Substitutions in a nanobody against a bacterial SCP2 domain-containing protein

Target, the SCP2 domain-containing protein: MLVFTKEWIEALAASLRENEKYQKSAKGFNSTFQFVVESVPKKGVTKTKSCGLKTPECEETWEGIKTGADFTMTASYETYYKICTGKMNAIVAMTTRKAKVKGNMVKLLKYTSATNNFVEAIQQLPNEFEGDFADM

Starting nanobody (numbered sequentially, not by an antibody scheme): EVQLQESGGGLVQAGGSLRLSCAASGRTSSIYATGWFRQAPGKEREFVAEIQVDDGSTYYADSVKGRFTISRDNAKNTVYLQMNSLKPEDTAVYYCAALVLTPRMRAYWGQGTQVTVSS

All structures and binding outcomes here were computed, and none has been checked by experiment.

1. Bottom line on A107G: improved predicted binding over the starting design. The binder's A107, in CDR3, had rested against target L109, whereas glycine only grazed it. Losing a contact does not explain a gain, though glycine's extra backbone freedom may have let the loop settle more comfortably. This mutant became the running best.

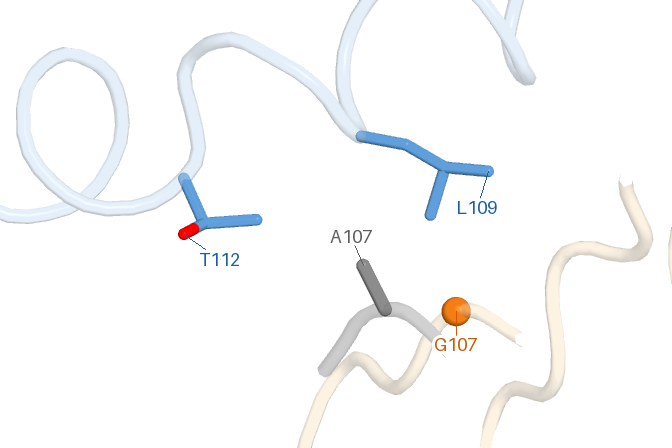
A107G beside target L109 and T112, with the old side chain gray, the new one orange and target residues blue, as in all the close-ups. The close-ups each come from a single predicted structure, whose polar contacts are dashed; the text counts only contacts that most of the models share.

2. With A97S in place, the binder was predicted to hold the target more loosely than the running best did. At the base of CDR3, alanine had brushed target L109, and serine brushed both V106 and L109. A hydroxyl may have been a poor match for these greasy neighbours, although such faint contacts were thin evidence. Alanine stayed.

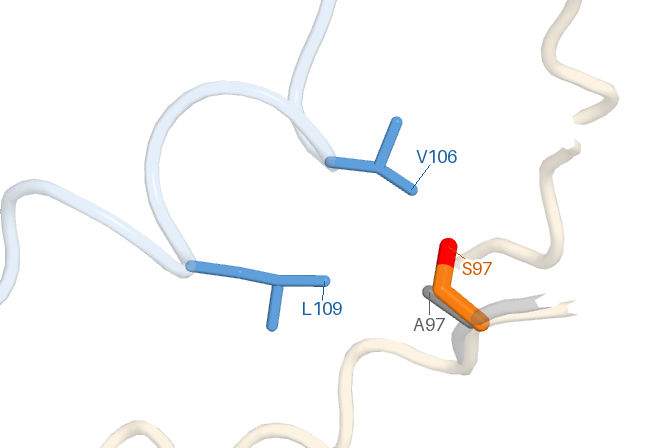
A97S with target V106 and L109.

3. The A98G mutant's predicted affinity was essentially maintained. This CDR3 position made only glancing contact with target L109, with or without its methyl group. Elsewhere, binder D54 picked up a salt bridge to target K100, which brought no overall benefit. The running best was unchanged.

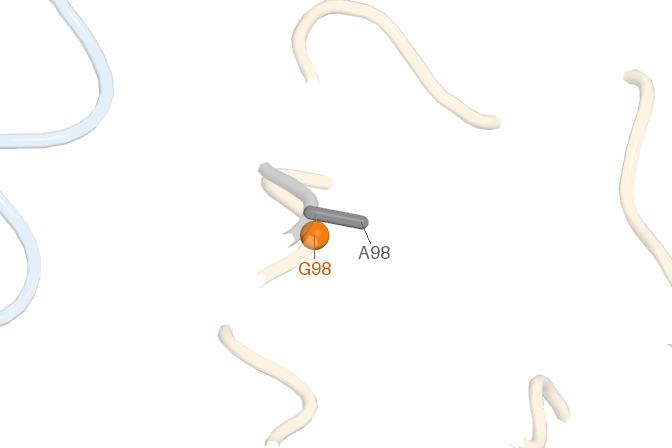
A98G, with no target residue near enough to be drawn.

4. The L101Y mutant lost a great deal of predicted affinity. The CDR3 leucine had nestled against I91, M94 and T95 on a target helix, and with tyrosine the complex could not be modelled reliably. A plausible reading was that the longer, rigid ring and its hydroxyl did not fit where a flexible aliphatic side chain had. Leucine was kept.

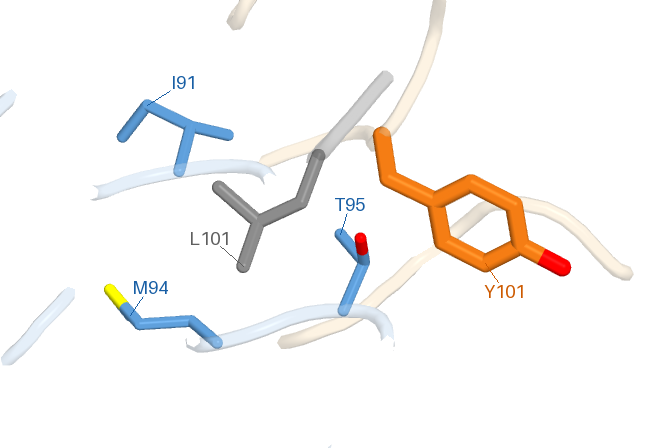
L101Y laid onto the earlier design's pose, with target I91, M94 and T95.

5. Bottom line on Y59H: predicted binding was about the same. In CDR2, tyrosine had hydrogen-bonded to the backbone of target G103 and lain against G103 and N104. The shorter histidine retained only the N104 contact, and binder E50 also stopped packing against target M105. Apparently the tyrosine's hydrogen bond was dispensable, at least with another ring in its place. With no gain, Y59 remained.

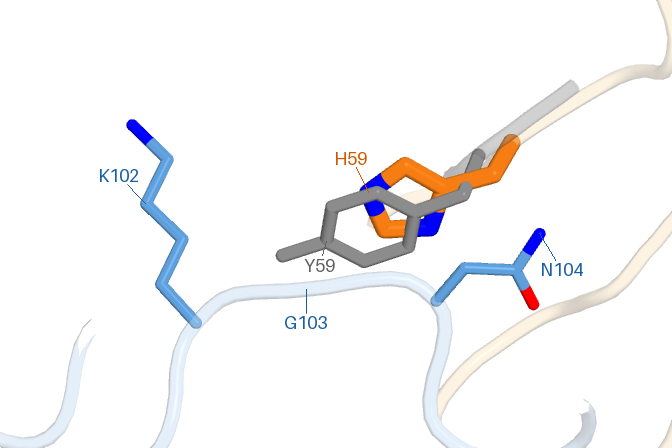
Y59H with target K102, G103 and N104.

6. With D54E and L99I together, the binder was modelled as binding more loosely. Glutamate in CDR2 preserved the salt bridge and packing with target R97, while isoleucine in CDR3 met target M105 and L109 just as leucine had. The contacts therefore did not explain the drop. Isoleucine branches closer to the backbone and might have fitted less well, but the effects of the substitutions could not be separated. Neither was carried forward from this mutant.

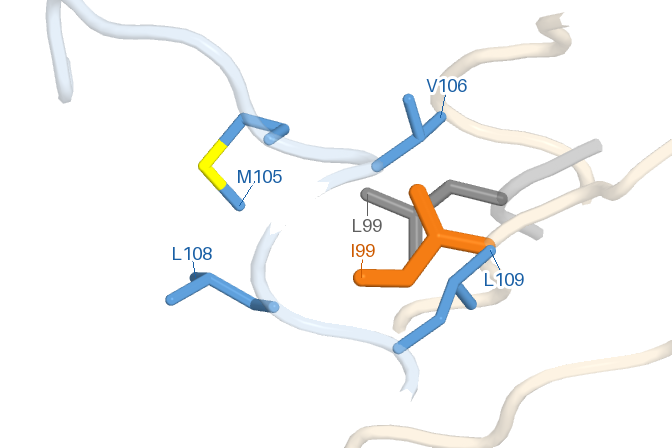
L99I with target M105, V106, L108 and L109.

7. The predicted affinity of the Y59L, L99F mutant decreased sharply. No trustworthy binding arrangement emerged, so there were no new contacts to read. The pair removed the CDR2 ring that had sat against the target's G103 and N104, and put a bulkier ring where CDR3 had met target M105 and L109. Lost support at the first site, crowding at the second, or both could have been responsible. The pair was dropped.

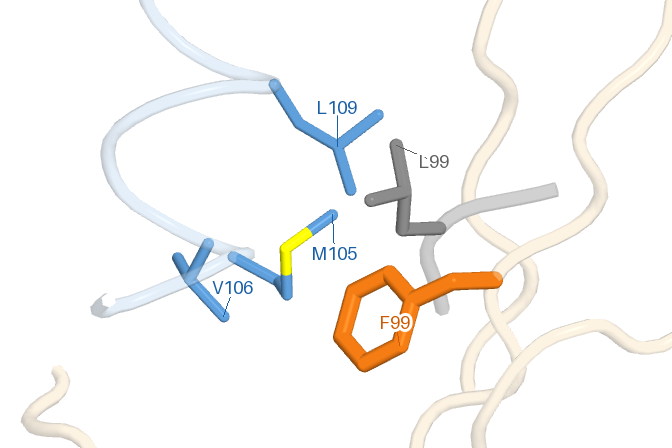
L99F with target M105, V106 and L109.

8. The Q52N mutant lost predicted affinity. Glutamine in CDR2 had hydrogen-bonded to the backbone of target G103, but asparagine made no lasting contact with the target. The amide was the same and the side chain one methylene shorter, so the likely problem was reach. Glutamine was retained.

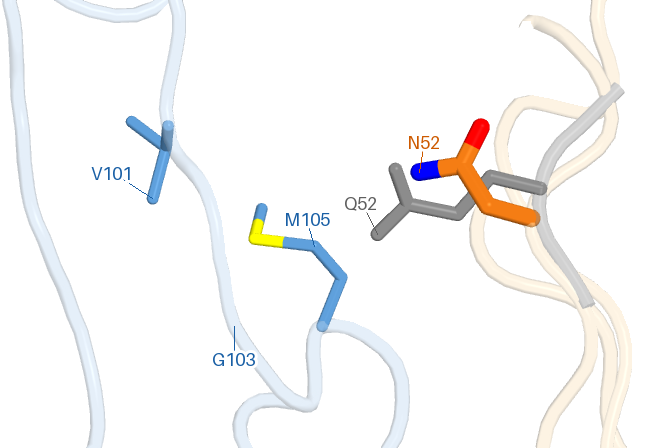
Q52N with target V101, G103 and M105.

9. Bottom line on A98E: predicted binding was largely unaffected. Glutamate skimmed target L109 as alanine had, and the binder's framework residue F37 added a contact with target K110. Since both glycine and a larger, charged residue were tolerated, the side chain at 98 seemed to matter little to the interface. The running best still carried only A107G.

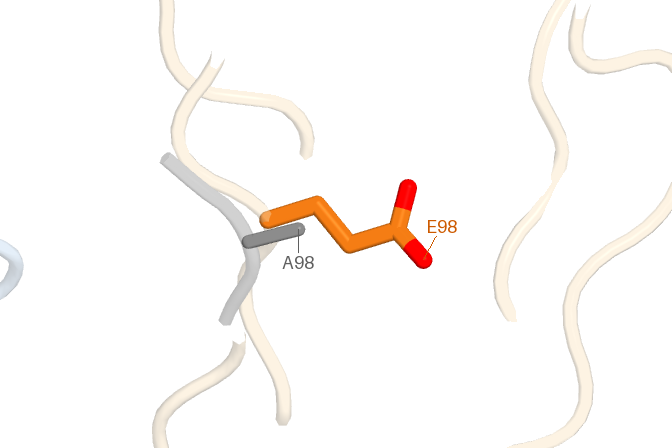
A98E, with no target residue within drawing distance.

10. Once L99S was introduced, the binder was predicted to bind far more loosely. Leucine had lain against the hydrophobic side chains of target M105 and L109, and with serine no dependable complex was found. A small polar residue presumably left that patch poorly covered. This substitution came alone, so it showed directly that the prediction depended on position 99. Leucine stayed.

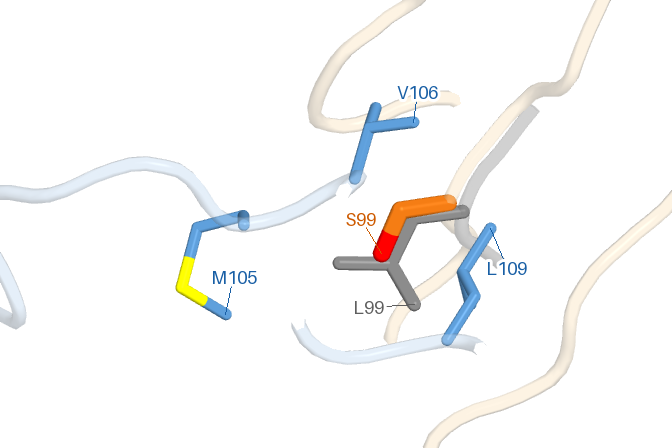
L99S with target M105, V106 and L109.

11. The D55N, L101G mutant's computed affinity decreased. In CDR2, D55 had formed a salt bridge with target K100, whereas the neutral asparagine lay against R97 and hydrogen-bonded to it. Glycine at 101 traded leucine's packing with target I91, M94 and T95 for faint contact with I91, V92 and T95. New contacts appeared from binder F37 to target L109, binder R104 to target N116, and binder M105 to target T115, but did not compensate. The missing leucine side chain was a reasonable suspect, though it was not tested alone, and the mutant was set aside.

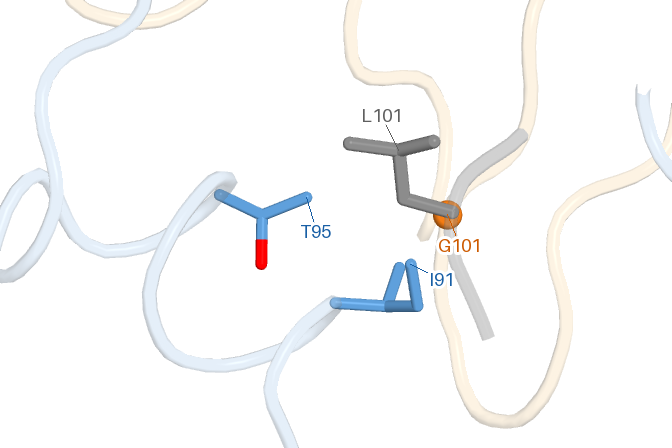
L101G with target I91 and T95, the old binder laid onto the new pose.

12. The D55G, R106I mutant gained predicted affinity. Glycine at 55 gave up the salt bridge to target K100 and made no consistent contact, while CDR3 position 106 only grazed target L109 as either residue. Elsewhere, framework E44 gained a salt bridge to target K110, framework F47 shifted from target V106 to K107, and binder L101 lost touch with target M94. The benefit may thus have come indirectly, through a small reseating of the binder, and could not be assigned to either substitution. Both joined A107G in the new running best.

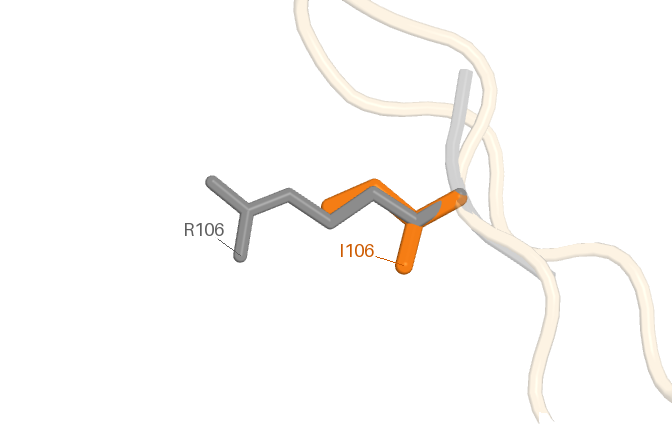
R106I, with no target residue close enough to appear.

13. Bottom line on D54E with P103Y: greatly improved predicted binding. Glutamate kept the salt bridge to target R97, and tyrosine in CDR3 kept the backbone hydrogen bond to target N89. Binder F47 regained target V106, while the binder's M105 lost target I91. These modest changes did not account for so large a gain. Replacing proline may have relaxed the loop, or the ring may have covered nearby surface. D54E had also been in the weaker mutant 6, which made P103Y tempting to credit, but the backgrounds differed and neither was isolated. This became the running best.

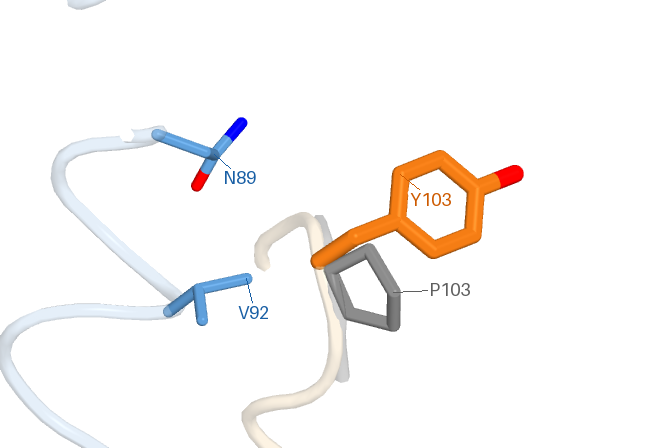
P103Y with target N89 and V92.

14. With E50D and G107N in place, the binder was expected to bind much more loosely. The complex could no longer be placed with any certainty. E50, in CDR2, had lain along target N104, M105 and V106 and hydrogen-bonded to the backbone of the latter two, which a shorter aspartate might have failed to reach. Asparagine at 107 also put a side chain back near target L109, where removing alanine's methyl had helped. Either could have done the damage, and neither was kept.

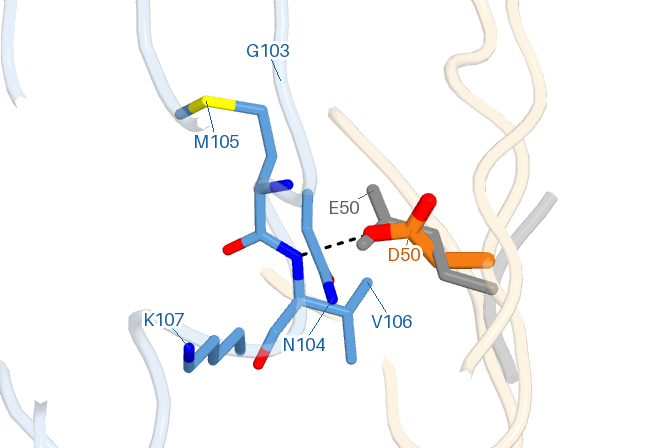
E50D with target G103, N104, M105, V106 and K107.

15. The Y103W mutant's predicted affinity held about level. Tryptophan made the same backbone hydrogen bond to target N89 as tyrosine. The position evidently had room for a larger aromatic ring, and the tyrosine hydroxyl did not seem essential. Tyrosine remained in the running best.

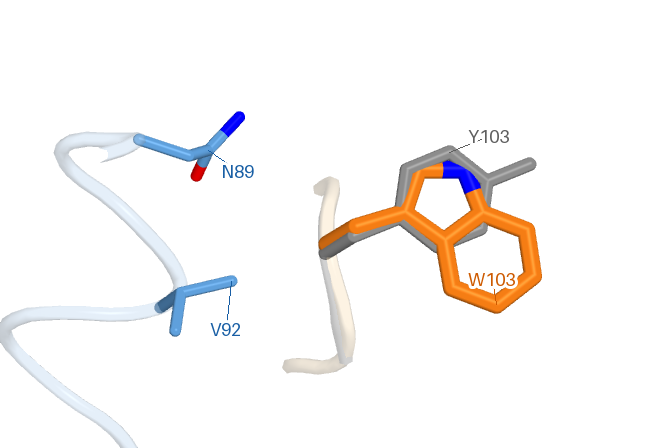
Y103W with target N89 and V92.

16. The L101I, Y103N mutant lost predicted affinity by a wide margin. Leucine at 101 had been leaning on target I91, and isoleucine met T95 instead. Asparagine at 103 lost the hydrogen bond to target N89, only brushing N89, I91 and V92. The binder's M105 also moved from target T112 and T115 toward I91. This suggested that CDR3 had slipped out of position, though which substitution drove it was unclear. Both were discarded.

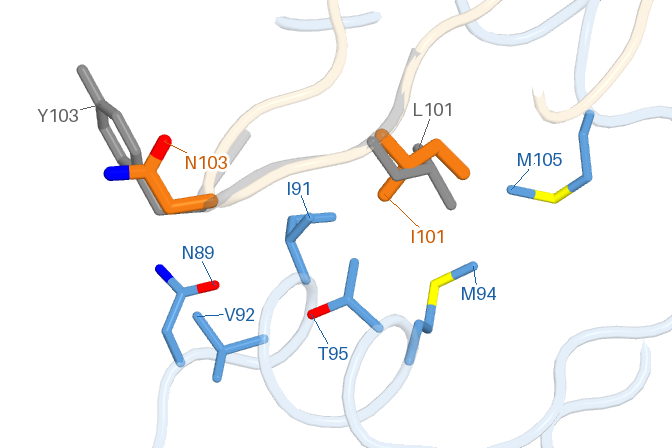
L101I and Y103N with target N89, I91, V92, M94, T95 and M105.

The best design overall was mutant 13, carrying D54E, D55G, P103Y, R106I and A107G. It was predicted to bind far better than the start, with a confidently modelled interface.

Final sequence: EVQLQESGGGLVQAGGSLRLSCAASGRTSSIYATGWFRQAPGKEREFVAEIQVEGGSTYYADSVKGRFTISRDNAKNTVYLQMNSLKPEDTAVYYCAALVLTYRMIGYWGQGTQVTVSS

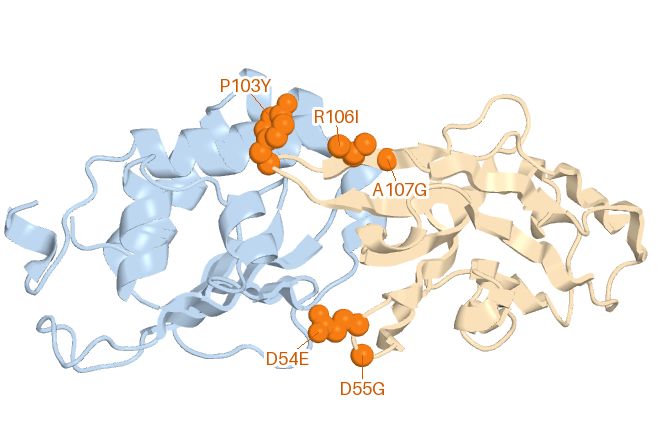
The whole final complex, with the target pale blue, the binder pale orange and the side chains that differ from the start as orange spheres.

The predictions favored hydrophobic cover for the target's helices. Binder L99 lay against target M105 and L109, L101 against I91, and the binder's M105 against L108, T112 and T115. Binder Y32, F37, F47 and W109 added aromatic contacts along the target's stretch from N104 to L109. Leucine was the best residue tried at both 99 and 101. Serine at 99 and tyrosine at 101 were the clearest things to avoid, and the other replacements there appeared only in pairs that fared worse.

At the target's G103 to V106 segment, the models favored polar side chains long enough to reach the backbone: glutamine over asparagine at binder 52 and, less certainly, glutamate over aspartate at 50. Either tyrosine or histidine served at 59. Acidic residues at binder 54 and 44 paired with target R97 and K110, whereas the salt bridge from 55 could be given up.

In the rest of CDR3, the predictions favored glycine at 107 and alanine over serine at 97, and were indifferent to the changes at 98. Tyrosine or tryptophan suited 103, with the backbone hydrogen bond to target N89 intact. G55 with I106, and E54 with Y103, were supported as pairs, so they would be best carried forward that way.